The starting design is an antibody Fv modelled against the mRNA interferase MazF from Alphaproteobacteria, which it meets with heavy CDR3 and light CDR1 and CDR2.

Target sequence: MRRCDVVIVALPGDKPRPALVLQSDELLQSASVLVCPFTSGLEFASPHRVVLEPATANGLRSASVLMTEKMQAIRREKCGDVIGHLTASEMAVVEPQLAFVLGLGSTGTS

Starting design: VH: EVKLVESGGDLVKPGGSLKLSCAASGFTISDYNMSWVRQTPDKRLEWVATIKAEGDEKYYPDSVKGRFTISRDNAKNTLYLQIDSLKSEDTAIYFCARFYGIDGMSYWGQGTSVTVSS VL: DIVMTQSPATLSVTPGDRVSLSCRASQTDLDYVHWYQQKSHESPRLLIKFAEYLQSGIPSRFSGSGSGSDFTLSINSVEPEDVGVYYCQNQENYPYTFGGGTKLEIK

Structure prediction before any mutation:
Amino acid sequence: MRRCDVVIVALPGDKPRPALVLQSDELLQSASVLVCPFTSGLEFASPHRVVLEPATANGLRSASVLMTEKMQAIRREKCGDVIGHLTASEMAVVEPQLAFVLGLGSTGTS
Amino acid sequence: EVKLVESGGDLVKPGGSLKLSCAASGFTISDYNMSWVRQTPDKRLEWVATIKAEGDEKYYPDSVKGRFTISRDNAKNTLYLQIDSLKSEDTAIYFCARFYGIDGMSYWGQGTSVTVSS
Amino acid sequence: DIVMTQSPATLSVTPGDRVSLSCRASQTDLDYVHWYQQKSHESPRLLIKFAEYLQSGIPSRFSGSGSGSDFTLSINSVEPEDVGVYYCQNQENYPYTFGGGTKLEIK
């Protein structure tokens, strides 16, 4: 798996769901992988989350909300194989929201 | 290219033993969960063993527990199934299969045939 | 043990037909249900995982649906190459169990 891949993950107390791989490709040897989960409940959209449409390339089965603030490290044994990959244009929408959630690039704004 | 090649299937008498092998190439066997699944003459599929990636945890159904032992040799990149106290109901084609983490069994070998007959 | 029951046992169709294959589990709340295709003289091939997600390289005419205890594999326009046996599988808990299979054949 590589950065921008979509994989199914098992999170504690939750059904399996797609997640976006955020881990740098330079860190692919680690036992854990940094991911950000999707939910299909569009009522869970918010200004800092991203709604993505299903596409063959991204592997999503329905319009899905990337829960940017629920970014977490999980063990590789809790992941499935890759189901899709976000395009550069999809990532261009996602990355600013990830940076916002992490407080990156907000320094010095008034 | 991921490949799994089973061998060691044979004709044996009830009460006999066999050791099946599954040679893996194109991936490191210890990074994946590995299973044995058998297909009986009526075409039913039956899971018979899993060994987890890292840590050597092993799981079996009650129908074979105590008679079957899954193992792997990471240096040879090879999975094994030791099958003891063979019964006629163990007659099947035995496949090895690979799955990553929580995923389905995405790679299967060609199978090796075991026949238990007096 | 979770029993997976597939119906029908055999399904004879014409190319281009839309078909649905049923799988029912003896236990509810399953999420780890997978579907496999086995063509004549071949090993099984993973088609659908977690009830609804297509495995890489599987044609988009295949789809999966269902939750709880009732699962469906659909082929929206059957092709001659789809002839084979289709198995659903429980991978929720040990023991992993397979359905008895549905044979798909062309009239």

Numbering is sequential along each chain. Binder residues are marked heavy or light, and all others are the target's. Heavy I102 nestles among I8, V9, A10, K78 and C79, flanked by heavy Y100 and heavy D103 along the target's C79–D81 loop. The light chain covers P16 and extends across I8 to R61. Every gain, loss and tie described here, like every structure, is a computational estimate rather than a measurement.

The first design carries heavy D103S. The aspartate lies against G80 and D81 and hydrogen-bonds to the D81 backbone, despite their like charges. Swapping in serine is predicted to leave a much weaker binder. No reliable pose emerges; perhaps serine is too short to keep that bond.

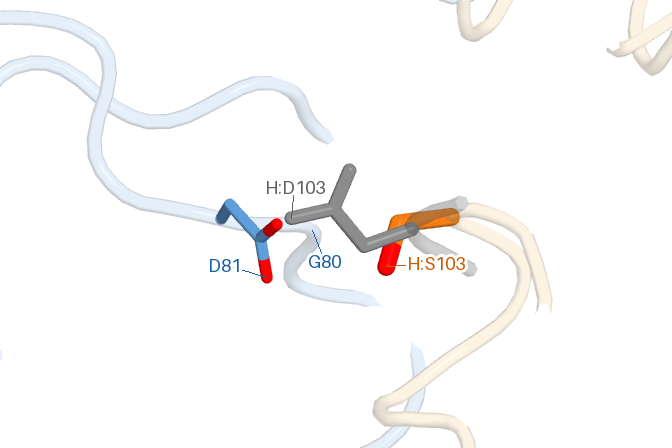
Heavy D103S beside G80 and D81, with the old side chain gray, the new one orange and target residues blue. Throughout, dashed lines are the polar contacts of just the one model drawn; the discussion ignores those that don't recur across predictions.

Heavy I102V trims the side chain that touches I8, V9, A10, K78 and C79. For this variant, predicted binding deteriorates. Valine keeps the backbone hydrogen bond with C79 but packs only against K78, and light E52 loses its packing on R61. Isoleucine's extra carbon seems to help fill this largely nonpolar spot.

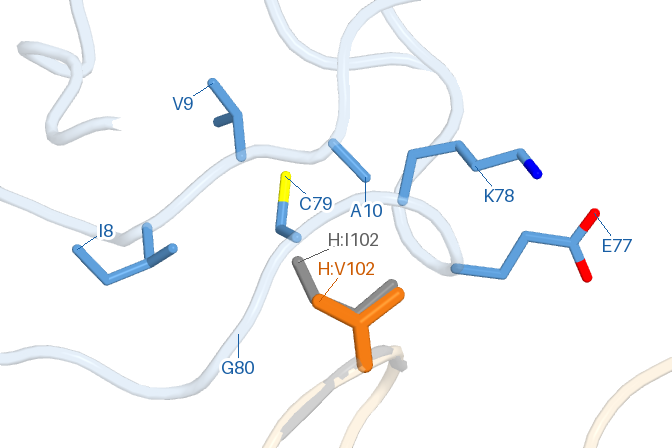
Heavy I102V among I8, V9, A10, K78 and C79.

Light D31E and light Y32R alter two residues resting on P16. Against the running best, the pair is computed to be weaker. The glutamate reaches K15 as well as P16, while the arginine finds no lasting contact. Losing an aromatic ring against proline is a plausible cause, though neither mutation is tested alone.

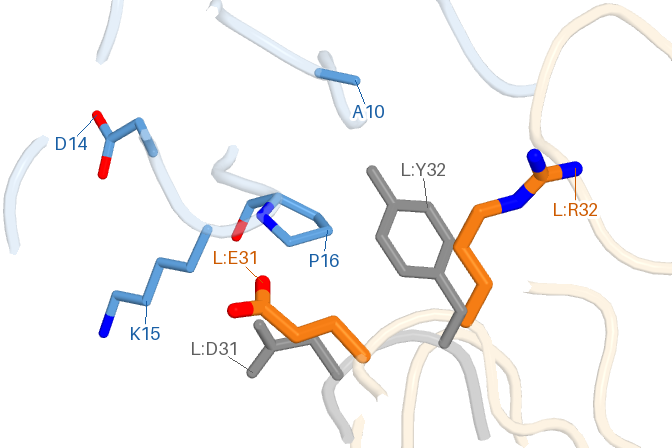
Light D31E and light Y32R near K15 and P16.

Heavy D103N neutralizes the aspartate beside G80 and D81, while light E52A shortens a residue lying against R61. What this variant does to modelled binding is reduce it sharply. It has no dependable pose, so the damage cannot be traced to either site.

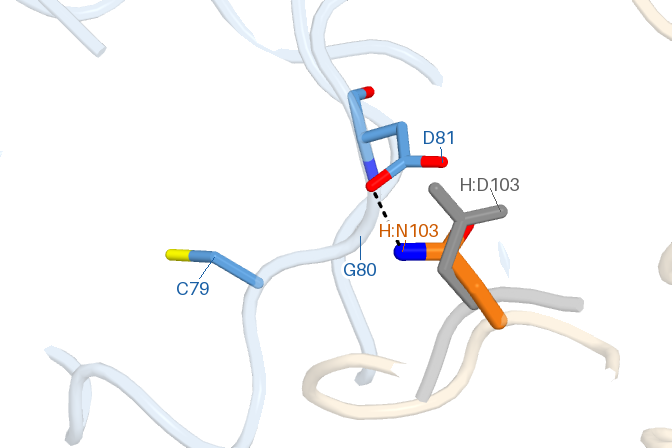
Heavy D103N beside C79, G80 and D81.

Heavy Y100H puts a smaller ring where tyrosine meets M1, C79 and G80. Following this mutation, the Fv is expected to bind about as strongly as before. Histidine only grazes those residues, along with R76 and D81, suggesting that close packing here is dispensable. The tyrosine stays.

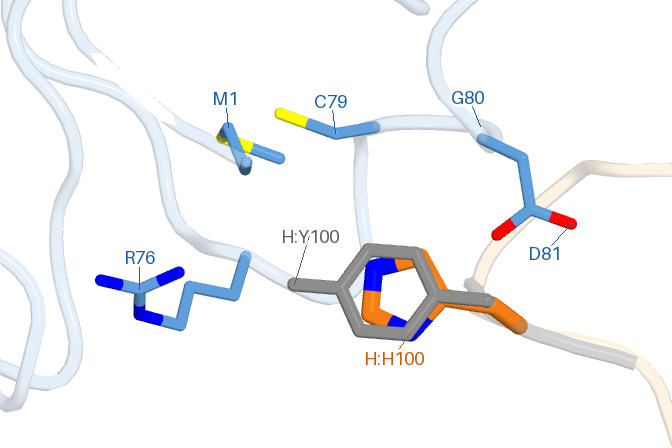
Heavy Y100H with M1, R76, C79, G80 and D81.

Light F50L replaces a ring on I8 and P16, and light Y53F takes the hydroxyl from one touching I8, P18, R61 and I83. With both, predicted affinity decreases. Leucine keeps both partners, but phenylalanine loses R61 and I83, and light E52 no longer rests on R61. Heavy R98 gains a salt bridge to D81 and heavy Y100 packs there too, apparently without making up the loss.

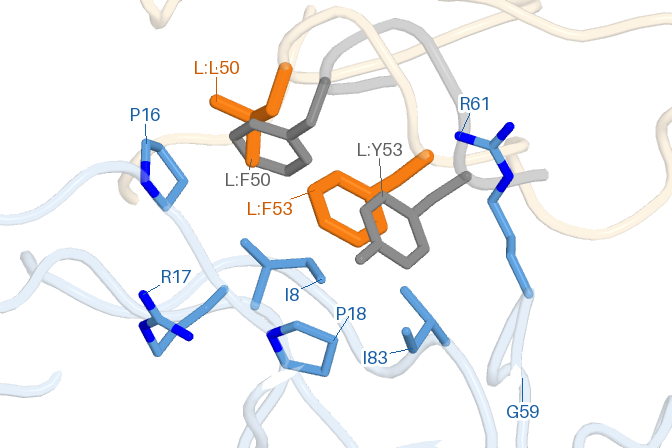
Light F50L and light Y53F with I8, P16, P18, R61 and I83.

Heavy I102P changes the residue that lies against I8 through A10 and pairs its backbone with C79. Swapping in proline should, by prediction, leave a far weaker binder. The complex cannot be placed with confidence. Proline lacks an amide hydrogen and restricts the backbone, so it may disrupt both the pairing and the packing.

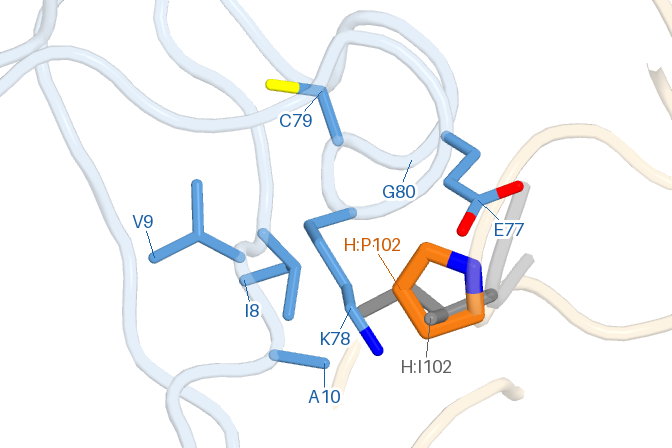
Heavy I102P among I8, V9, A10, K78 and C79.

Light L54P alters a CDR2 residue with no consistent target contact. For this variant, computed binding improves. Proline settles against R61, light E52 gives up its contacts there, and heavy Y100 gains D81. The new packing, or a stiffer loop, may account for the gain. This design becomes the running best.

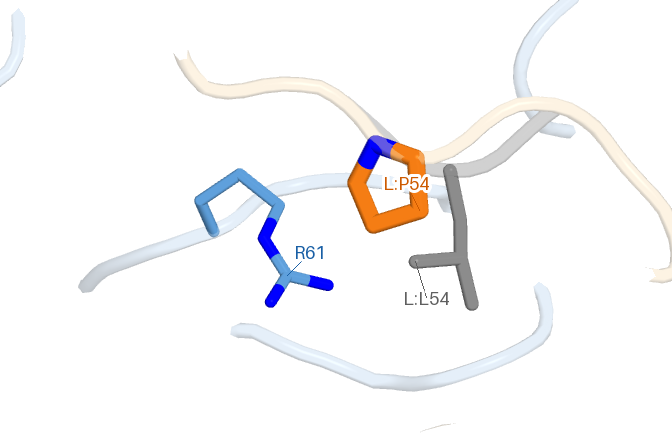
Light L54P beside R61.

Heavy D103E and light D31E lengthen two aspartates, the first on G80 and D81, the second now on K15 and P16. Versus the running best, the prediction is much weaker binding. No trustworthy pose is found, though the earlier results make heavy position 103 the likelier culprit.

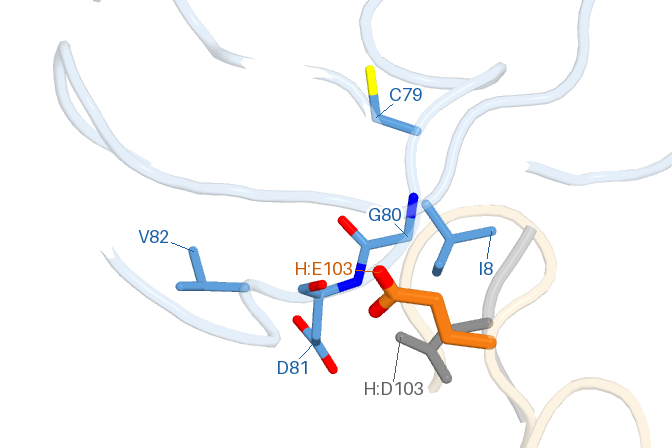
Heavy D103E near G80 and D81, laid onto the earlier design's pose.

Heavy Y100R replaces the ring on M1, C79, G80 and D81, and heavy S106Y enlarges a residue that just brushes D81. Their predicted effect on binding is to reduce it greatly. Arginine forms a salt bridge with D81 but loses the ring's packing, the new tyrosine holds no contact, and light Y53 leaves I83. A charge pair may be a poor substitute for the ring, or the added bulk may disturb the loop.

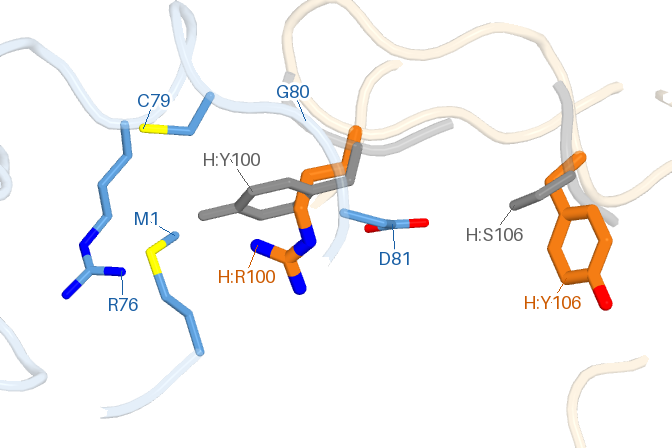
Heavy Y100R and heavy S106Y with M1, C79, G80 and D81.

Light F50S removes the ring spanning I8 and P16. Following this mutation, the Fv is modelled to bind far more weakly. Serine retains P16 but loses I8, which suggests that this nonpolar patch needs a large hydrophobic cover.

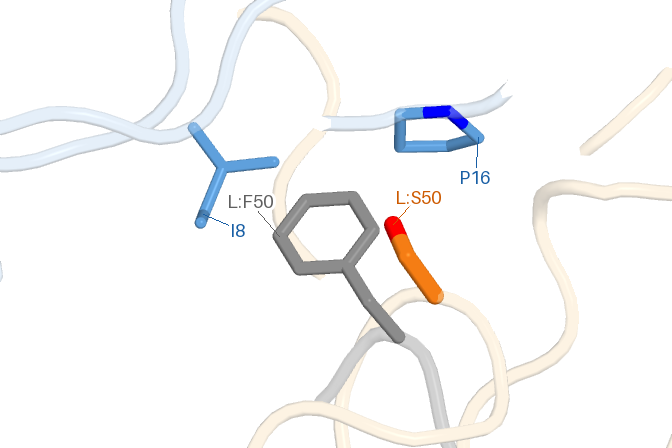
Light F50S beside I8 and P16.

Light D31Y changes the residue on K15 and P16, while light P54L reverts the proline on R61. With both, expected affinity stays roughly put. Tyrosine keeps the same partners, leucine lets go of R61, and heavy Y100 loses D81. Since proline helped on its own, the tyrosine may be offsetting its removal. Neither mutation is kept.

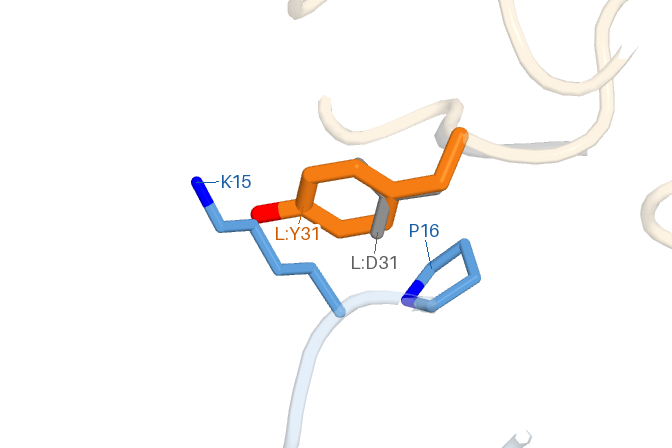
Light D31Y beside K15 and P16.

Light F50M and light Y53G remove two rings, one on I8 and P16, the other on I8, R61 and I83. Swapping in both is predicted to leave a much weaker binder, with no well-defined pose. Glycine offers no side chain and loosens the loop, a likely cost, although methionine may contribute.

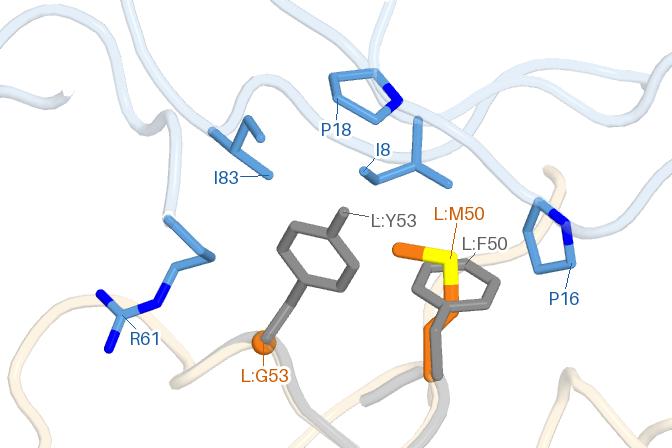
Light F50M and light Y53G near I8, P16, R61 and I83, laid onto the earlier design's pose.

Heavy E54S removes a negative charge near E77, and heavy D103E extends the acid on G80 and D81. For this variant, modelled binding deteriorates badly. Glutamate keeps the aspartate's contacts, light E52 regains its backbone hydrogen bond to R61, and heavy Y100 loses D81. These shifts do not explain so large a drop, but it matches every other design that replaces heavy D103.

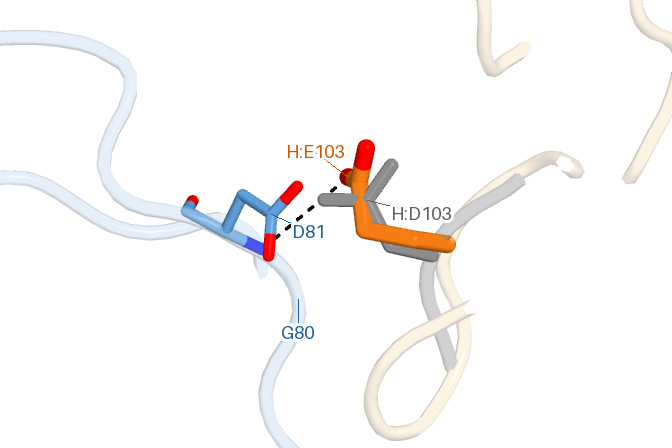
Heavy D103E beside G80 and D81.

Heavy G55N changes a residue with no stable target contact, and light D31H changes the one on K15 and P16. Against the running best, the pair is computed to be stronger. Asparagine makes no steady contact either, and histidine keeps the same partners, so the contacts leave the gain unexplained. A ring may suit this spot, as tyrosine hinted, but either mutation could be responsible. Both carry forward.

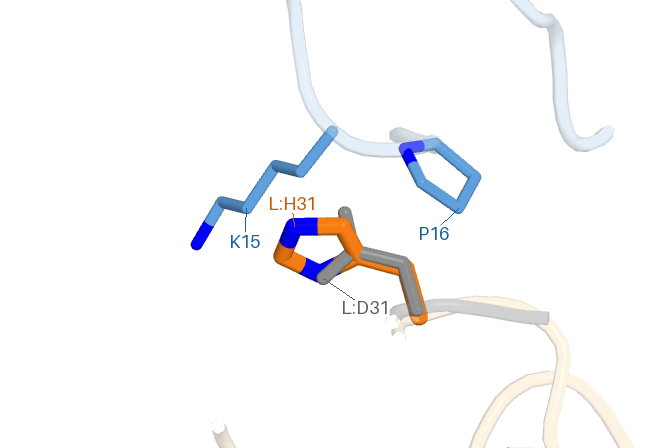
Light D31H beside K15 and P16.

Heavy G104A and light A51I enlarge two residues that have no firm hold on the target. What this variant does to predicted binding is improve it. Neither new side chain engages the target, but light E52 recovers its packing and backbone hydrogen bond with R61. One or both may act by shaping the loops, and both are kept.

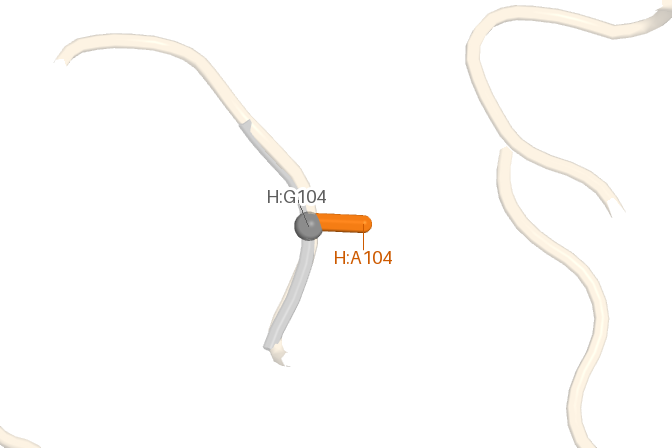
Heavy G104A, with no target residue close enough to be drawn.

Heavy G101D adds an acid where glycine skims E77 and C79, and light F50N makes the residue on I8 and P16 polar. Following these mutations, the Fv is expected to bind far more weakly, and its pose is uncertain. The result echoes light F50S, though repulsion from E77 could also contribute.

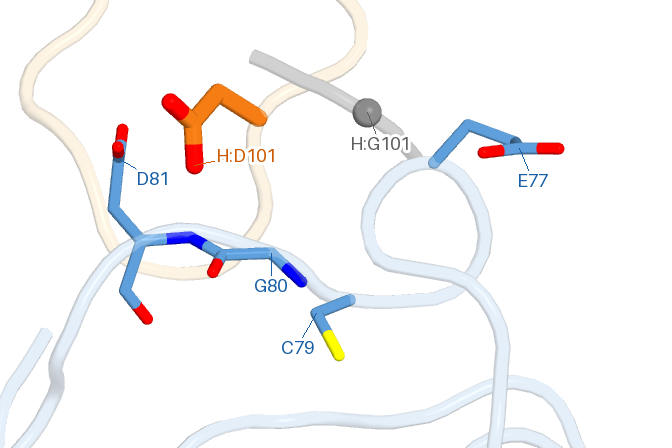
Heavy G101D near E77 and C79, laid onto the earlier design's pose.

The best design overall combines heavy G55N and heavy G104A with light D31H, light A51I and light L54P. It is predicted to bind far better than the start, with a confidently modelled interface.

Final design: VH: EVKLVESGGDLVKPGGSLKLSCAASGFTISDYNMSWVRQTPDKRLEWVATIKAENDEKYYPDSVKGRFTISRDNAKNTLYLQIDSLKSEDTAIYFCARFYGIDAMSYWGQGTSVTVSS VL: DIVMTQSPATLSVTPGDRVSLSCRASQTDLHYVHWYQQKSHESPRLLIKFIEYPQSGIPSRFSGSGSGSDFTLSINSVEPEDVGVYYCQNQENYPYTFGGGTKLEIK

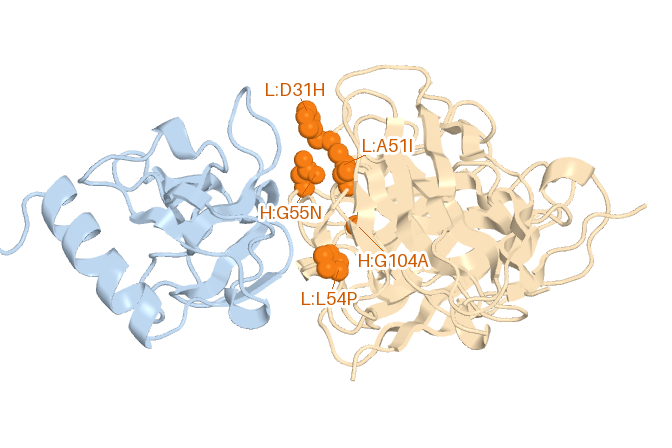
The final complex, with the target pale blue, the binder pale orange and side chains that differ from the start as orange spheres.

The predictions favor a binder that grips the target's C79–D81 loop with heavy CDR3 and covers I8, P16 and R61 with the light chain. Heavy position 102 does best with isoleucine, which combines broad packing with a backbone bond to C79. Heavy position 103 favors aspartate despite the nearby D81: every design replacing it fares far worse, though only serine is tested alone. Heavy position 100 accepts either tyrosine or histidine.

On the light chain, the predictions favor phenylalanine at 50 and proline at 54 and, on evidence from paired mutations, tyrosines at 32 and 53 and perhaps a ring at 31. Residues just outside the contact surface are also worth varying. The changes to avoid are a shorter side chain or proline at heavy 102, small polar residues at light 50, and trading interface rings for arginine or glycine.